# Mutating a minibinder against 3'-phosphatase, 5'-polynucleotide kinase

The target was 3'-phosphatase, 5'-polynucleotide kinase, possibly a single domain of it: MAKLSGGLNNWYVVPVKHPQRKEQEPYQAECEDIIQALGMTFDEGCAFKALWRNAAARMGNGKPGNTAVYDAEKLVHYANRILAKEKLASELFPDPATNVNTVGSYWHHTNNGKPHFTKEFSFIEIVYKDERDEIYSYNFNQLSEIKWNWVHRYRITY

The starting binder was an 86-residue miniprotein: DDDDDDDRRRRRRRRLREFVRIMNRAQDKMTSLFFSDIPGEKDEALELIDDLIEFLEERKDEFGLIGRIALDYVEEIKDDVEDDDD

Structure prediction before any mutation:
């Protein structure tokens, strides 16, 4: 039988019985899929796991041995680190367009076309649809070398 | 003359951009490995974290305060990964 992508970690899977969109069939949501799809940072993902795990326990699908206090403590720990990082980044790099924050850069997904770039960047990182474990790096003046129809996601550094 | 100061600022900015690129790649790979349900990938995340700490320790003075903050941050993540239960 096909195992859920979580394998041994059943508490990270939840059936979505009543999706908000009527045309969407009921589906199994997996915590890690959401973390990856949103491009969460490590701290965000760990905070999300703590929230998810605690809620799963209240629904009767909890991780054995886990407690609500443990999940709350983990949530606070990661939330505090997120806040501290964002405060520091805001103080050190107040212009978001020139921010050289070493953590928390966001991946952008493309819809099979070149995005409109309003500001010159230092470099762009590209992951292609057919080479998901490879990251390509291009300078701003190399934009014409990018096969935009094959781009899965990109990330910009200014 | 100010030409030497401008060159120093340009070199520092280039080093910072390279640093950001390496950190972003390492963070993305580490995060993907850590949240994977594939056996063994969490151990790979720890290996990558150790490599990143080694890289940062070799270069921590090159980037000043930002480098030292990055090293502290990655060391805290390592502690969390080692303590975390799925």
């Amino acid at each position: 039988m096909a195992k859920l992508s979580g394998g041994l970690n059943n508490w990270y899977v939840v059936p979505v019985k009543h999706p908000q969109r009527k045309e969407q069939e009921p589906y199994q949501a997996e915590c890690e899929d959401i973390i990856q799809a949103l491009g969460m940072t490590f701290d965000e993902g760990c905070a999300f796991k703590a929230l998810w795990r605690n809620a799963a326990a209240r629904m009767g699908n909890g991780k054995p041995g886990n407690t609500a206090v443990y999940d709350a403590e983990k949530l606070v720990h990661y939330a505090n680190r997120i806040l501290a990082k964002e405060k520091l980044a805001s103080e050190l790099f107040p212009d978001p367009a020139t921010n050289v924050n070493t953590v928390g850069s966001y991946w952008h997904h493309t819809n099979n076309g070149k995005p409109h770039f309003t500001k010159e960047f230092s470099f762009i990182e590209i992951v292609y649809k057919d080479e998901r474990d490879e990251i390509y790096s291009y300078n701003f003046n190399q934009l014409s070398e990018i096969k935009w129809n094959w781009v899965h996601r990109y990330r910009i550094t200014y | 003359d100010d030409d030497d100061d401008d060159d120093r600022r340009r070199r520092r900015r280039r080093r910072l951009r390279e640093f950001v690129r390496i950190m972003n790649r390492a963070q993305d790979k580490m995060t993907s490995l850590f949240f994977s349900d594939i056996p063994g990938e969490k151990d790979e995340a720890l290996e990558l974290i150790d490599d990143l700490i080694e890289f940062l320790e070799e270069r921590k003075d090159e980037f000043g305060l930002i480098g030292r903050i990055a090293l502290d941050y990655v060391e805290e993540i390592k502690d969390d990964v080692e303590d975390d239960d799925d």

The site combined a helical face of the target, including Phe42 and Arg81, with neighboring strands bearing Phe123, Arg155 and Thr157. The binder met it through its first and third helices and an acidic tail. All structures and outcomes here were computed, and none should be taken as a laboratory measurement. Each trial was compared with the parent, the best design up to that point.

Trial 1. R25E with D80E was predicted to destabilize the complex severely. Binder Arg25 had hydrogen-bonded to the backbone of target Ile135, while binder Asp80 lay against target Phe42 and Tyr78, hydrogen-bonded to His77 and formed a salt bridge with Arg81. The mutant could not be placed reliably, so the charge reversal and the longer acid could not be judged separately.

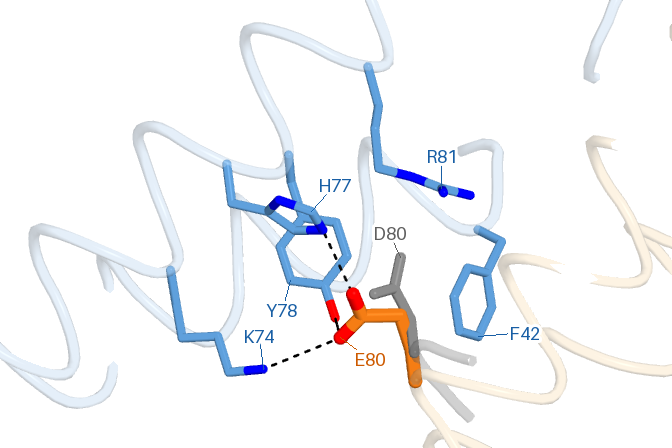
D80E near target Phe42, His77, Tyr78 and Arg81, with the old side chain gray, the new one orange and target residues blue. Only one of the repeated predictions is pictured each time, with dashes for its possible hydrogen bonds; some don't hold up in repeat predictions, and the text doesn't count them.

Trial 2. D28S and Y73L together were expected to make little difference, and the parent stayed. Serine gave up binder Asp28's salt bridge to target Arg155 and hydrogen bond to Trp107. Leucine lost binder Tyr73's hydrogen bond to target Asp43 but rested against Arg81 and Lys85. The binder shifted, and new packing on target Phe42 may have offset the losses.

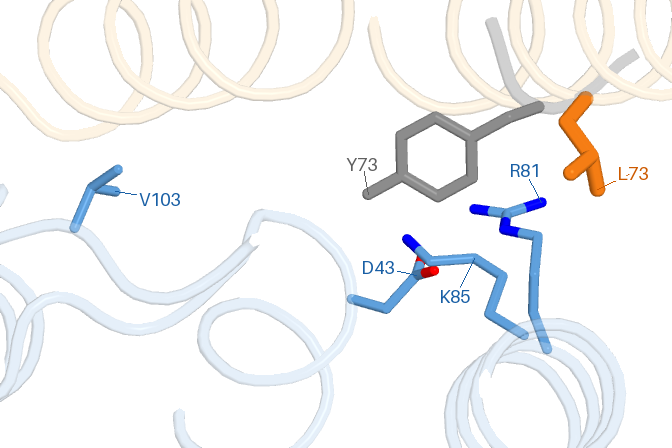
Y73L with target Asp43, Arg81, Lys85 and Val103.

Trial 3. The pair M30H and E76P was expected to hurt badly, leaving no dependable binding mode. Binder Met30 had packed against target Phe42, and binder Glu76 had paired with target Arg81. Histidine is more polar than methionine, and proline disrupts a helix's backbone hydrogen bonds, so either could have been responsible.

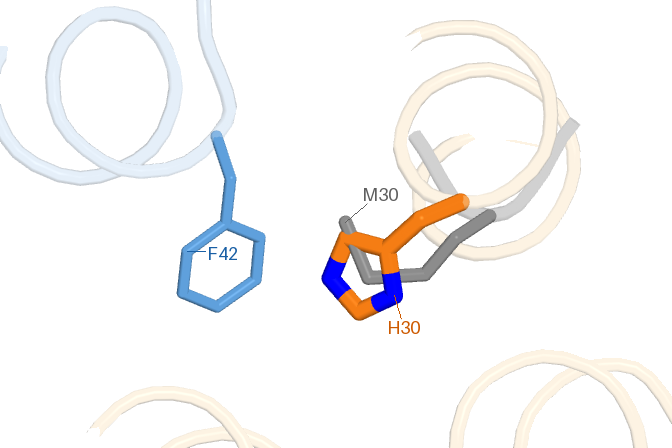
M30H beside target Phe42.

Trial 4. Combining S32R with F34Q was predicted to destabilize the complex. Binder Ser32 had only grazed target Gln36, whereas binder Phe34 had leaned on target Phe42. The mutant's position was too uncertain to read contacts from, though trading an aromatic ring for a polar amide plausibly weakened the hydrophobic patch.

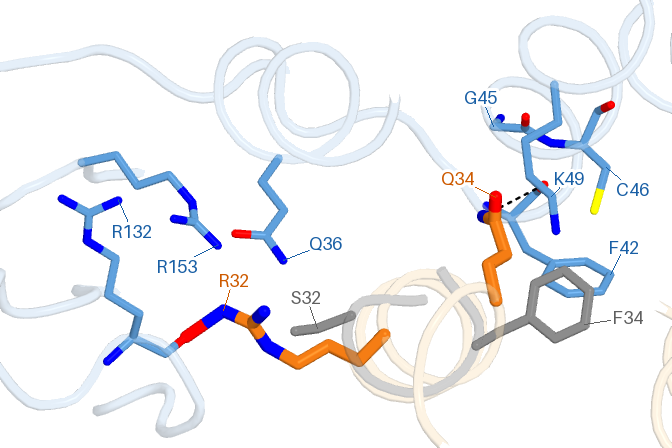
F34Q and S32R with target residues including Gln36, Phe42 and Lys49.

Trial 5. Q27I with S32R was predicted to stabilize the complex and became the parent. Binder Ile27 kept glutamine's contact with target Val103, now with a wholly nonpolar side chain. Binder Arg32 packed against target Gln36 and Asp133, and its backbone hydrogen-bonded to Gln36. Neither mutation was isolated, but arginine's presence here suggested that F34Q had been the liability in trial 4.

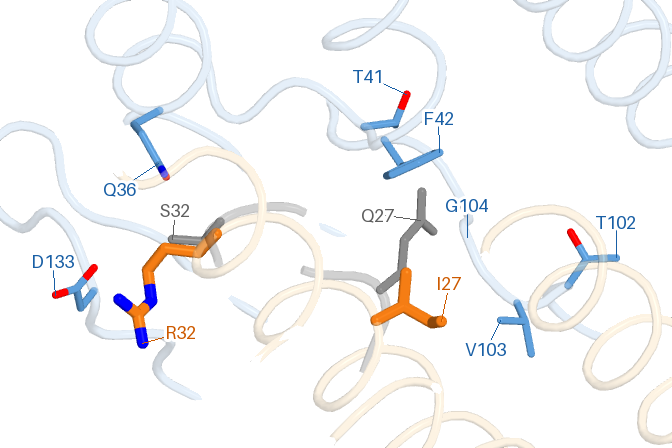
S32R and Q27I with target residues including Gln36, Val103 and Asp133.

Trial 6. For N24R with E76S, the prediction was essentially unchanged, and neither was kept. Binder Asn24 had hydrogen-bonded to the backbone of target Gly104. Arginine instead bonded to target Glu125 and Thr157, but sat near the positive Arg155, and binder Arg25 lost its own bridge to Glu125. One arginine seemed simply to have displaced another. Binder Ser76 replaced the salt bridge to target Arg81 with a hydrogen bond.

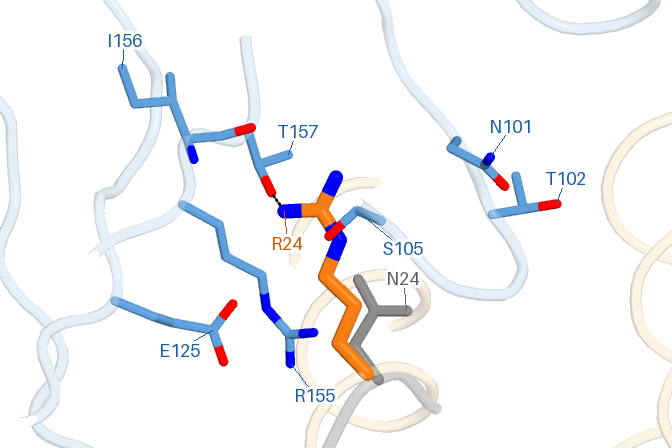
N24R with target residues including Glu125, Arg155 and Thr157.

Trial 7. V20I plus N24Y was expected to help, and both were carried forward. Binder Val20 had hardly reached the target, but in a shifted pose isoleucine packed against target Phe93 and Val100. Binder Tyr24 left asparagine's partners, target Gly104 and Arg155, to lie against Lys85 and Val100. The larger side chains probably worked by covering this greasy loop surface, although their shares were not separated.

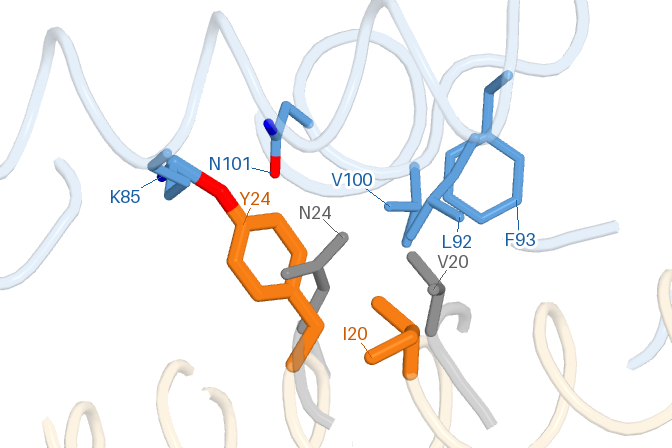
N24Y and V20I near target Lys85, Phe93 and Val100, with the old binder laid onto the new pose.

Trial 8. E75K with E76S was predicted to stabilize the complex, giving a new parent. Binder position 75 had no lasting target contact as either residue. Binder Ser76 exchanged a salt bridge for side-chain and backbone hydrogen bonds to target Arg81. E76S had also appeared in the neutral trial 6, so the gain may have depended on the new pose or on Lys75 reducing repulsion along an acidic helix.

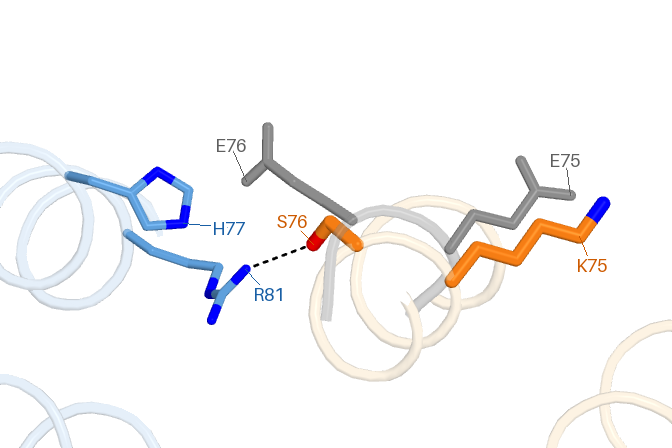
E76S and E75K with target His77 and Arg81.

Trial 9. R17Q and A26G were expected neither to help nor to hurt, and were not retained. Binder Arg17 had stretched across target Phe93, Thr98 and Val100. Glutamine kept Phe93 and added a hydrogen bond to the backbone of target Leu92, apparently a fair exchange. Binder position 26 stayed clear of the target.

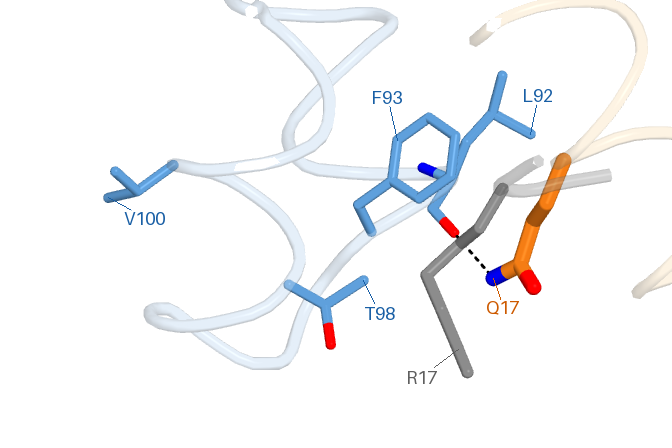
R17Q with target Leu92, Phe93, Thr98 and Val100.

Trial 10. R25I with I77V was expected to hurt. Despite the nearby positive charge of target Arg155, binder Arg25 had formed a salt bridge with target Glu125 and a hydrogen bond with Thr157. Isoleucine could make neither. The smaller binder Val77 kept target Phe42 but lost Arg81, and the pose moved. Both mutations removed contacts, so both may have contributed.

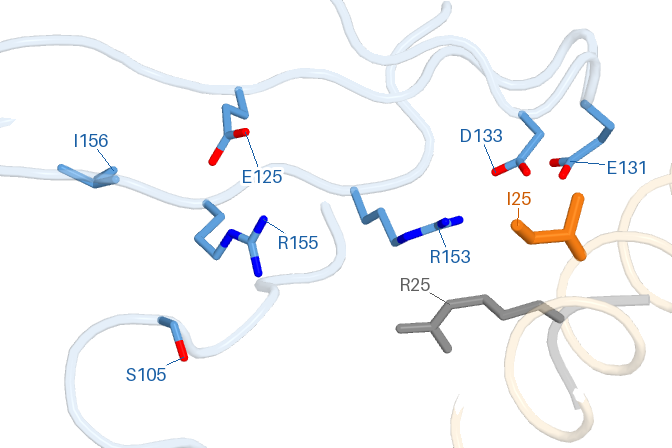
R25I with target residues including Glu125 and Arg155.

Trial 11. Predicted stability held about level with R21I and D37N, so the parent was unchanged. Binder Ile21 preserved arginine's packing on target Val100 and added Thr157, suggesting that nonpolar contact mattered more than charge here. In a binder loop, Asp37 had no persistent partner, and asparagine merely brushed target Gly7.

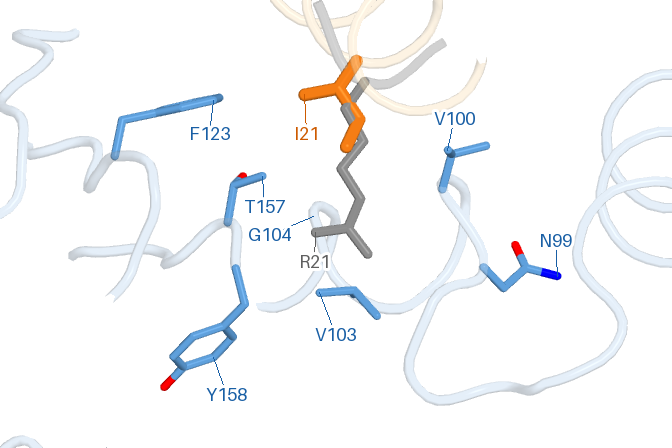
R21I with target residues including Val100 and Thr157.

Trial 12. R17N with Y24N was predicted to destabilize the complex greatly. Binder Asn17 left the target's Phe93 loop for Ser122 and Phe123. Binder Asn24 gave up tyrosine's packing on target Lys85, Val100 and Asn101, returning to the Gly104 backbone. The binder slid toward some of its earlier contacts, consistent with large side chains having held it on the loop.

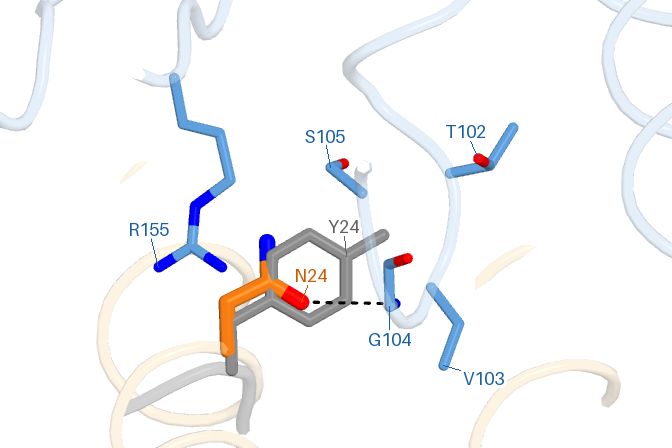
Y24N near target Val103, Gly104 and Arg155, with the old binder laid onto the new pose.

Trial 13. Together, R21K and F34Y were expected to hurt. Binder Lys21 touched target Thr157 in place of Val100, while binder Tyr34 still packed against target Phe42. Binder Tyr24 also lost target Lys85, and the tail lost a hydrogen bond to target Lys63. These scattered changes did not reveal which conservative substitution was costly.

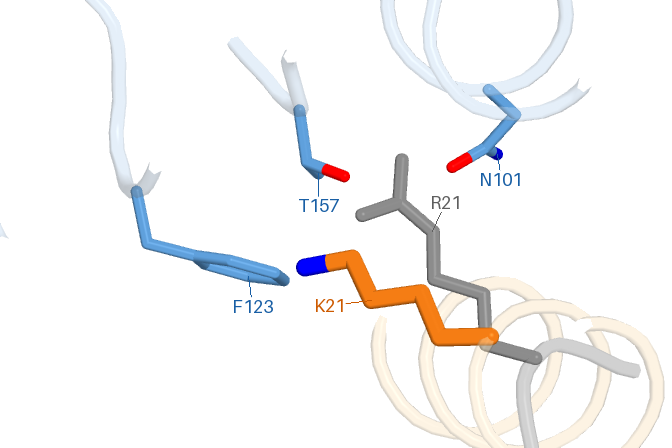
R21K near target Asn101, Phe123 and Thr157, with the old binder laid onto the new pose.

Trial 14. A large destabilization was predicted for R17L with I77G. Binder Leu17 lost arginine's loop contacts and only skimmed target Leu92. Glycine removed the binder Ile77 side chain that had packed against target Phe42 and Arg81, and may also have loosened the helix. The pose shifted, and binder Arg32 lost its hydrogen bonds to target Gln36.

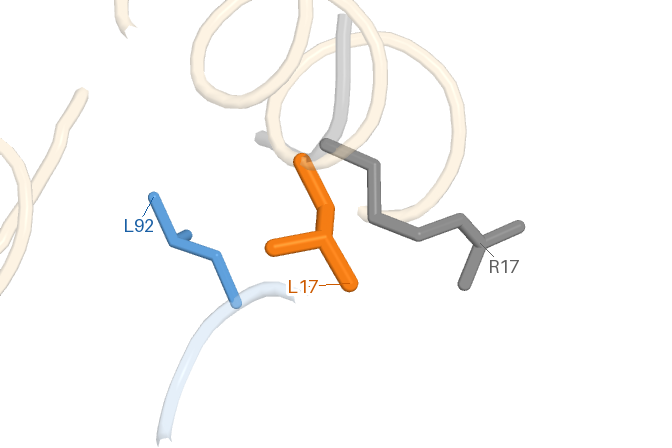
R17L near target Leu92, with the old binder laid onto the new pose.

Trial 15. R21K, this time with Y73R, was expected to hurt considerably. Binder Lys21 again left target Val100, now for Phe123. Binder Arg73 gained a salt bridge to target Asp43 but abandoned tyrosine's packing on Arg81 and Lys85, and binder Phe35 lost target Phe42. A cation may suit that basic stretch less well than tyrosine or the leucine of trial 2, though it was not tested alone.

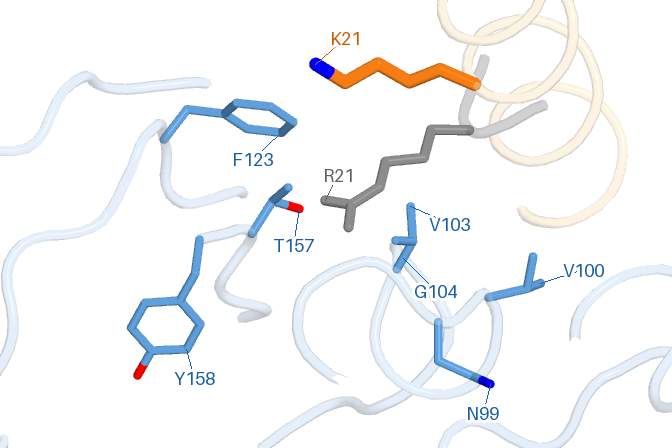
R21K with target residues including Val100 and Phe123.

Trial 16. R25E paired with D85E was predicted to destabilize the complex. Binder Glu25 made no stable contact, and would be expected to repel arginine's former partner, target Glu125. In the tail, binder Glu85 turned a glancing approach into a backbone hydrogen bond with target Lys63. Meanwhile the pose changed, and binder Asp28 lost its bridge to target Arg155.

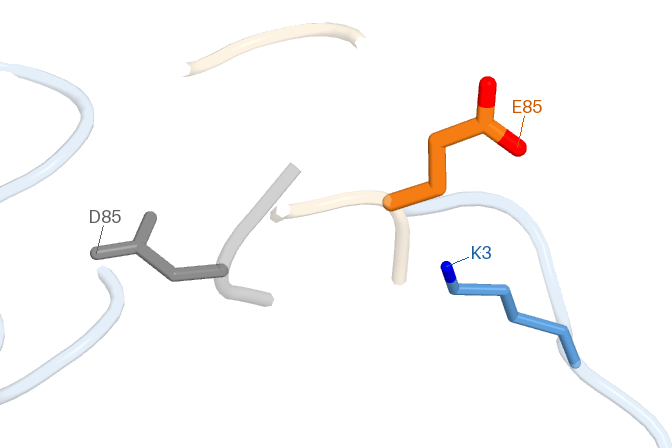
D85E with target Lys3, the old binder laid onto the new pose.

Trial 17. R25N and D85P were likewise expected to hurt. Binder Asn25 hydrogen-bonded to target Arg155 but did not replace the links to Glu125 and Thr157, and binder Pro85 held no contact. As the binder shifted, its Arg21 and Tyr24 came off target Val100. Every replacement of binder Arg25 had fared poorly, which pointed to its importance, although each came with a second mutation.

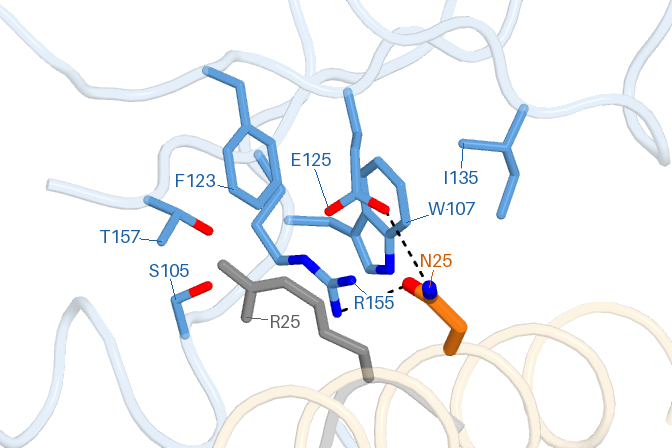
R25N with target residues including Glu125, Arg155 and Thr157.

Trial 18. E18R with F35D was predicted to destabilize the complex sharply, and no credible pose emerged. Binder Glu18 had not engaged the target, whereas binder Phe35 had nestled among target Glu32, Ile35, Phe42, Gly45 and Lys49. Putting a small acid into that largely nonpolar niche, close to a glutamate, was the likelier cause.

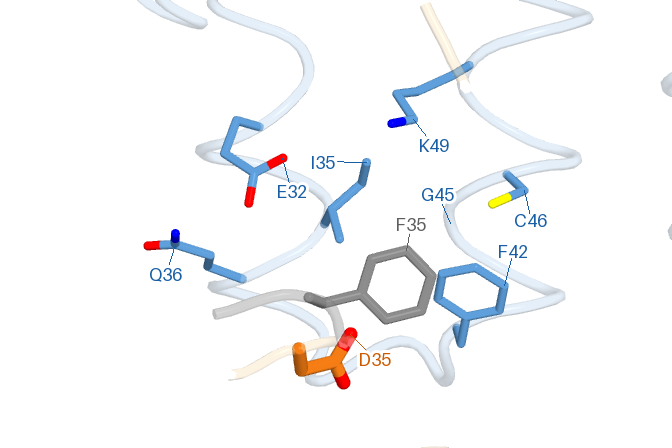
F35D with target residues including Glu32, Ile35, Phe42 and Lys49.

The best design overall came from trial 8 and carried V20I, N24Y, Q27I, S32R, E75K and E76S. It was predicted to form a far more stable complex than the starting binder, with a confidently modelled interface: DDDDDDDRRRRRRRRLREFIRIMYRAIDKMTRLFFSDIPGEKDEALELIDDLIEFLEERKDEFGLIGRIALDYVKSIKDDVEDDDD

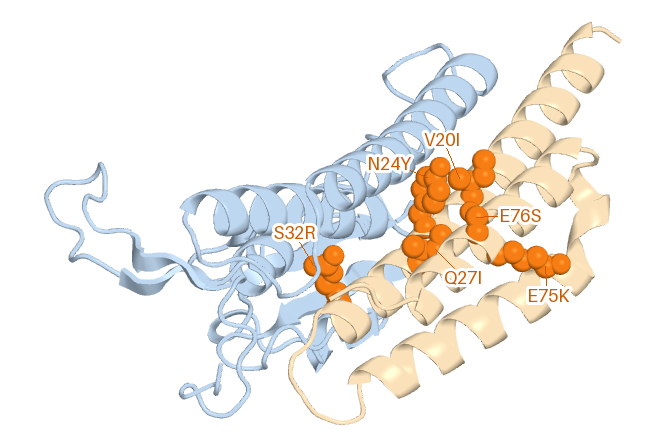
The final complex, with the target pale blue, the binder pale orange and side chains that differ from the start as orange spheres.

Because mutations came in pairs, the preferences of single positions remain inferences. The predictions favored hydrophobic cover around target Phe42, supplied by binder Met30, Phe34, Phe35 and Ile77, and a second patch on target Phe93 and Val100, supplied by binder Ile20 and Tyr24. Beside that patch, arginine or glutamine served at binder position 17, and arginine or isoleucine at 21.

Among polar contacts, the predictions favored binder Arg25 facing target Glu125, Arg32 by target Gln36, and Asp80 and Ser76 at target Arg81, with an uncharged, bulky residue at binder position 73. They disfavored designs that shrank the hydrophobic anchors or made them polar, replaced binder Arg25, put lysine at 21 or arginine at 73, or placed proline or glycine in the contacting part of the third helix.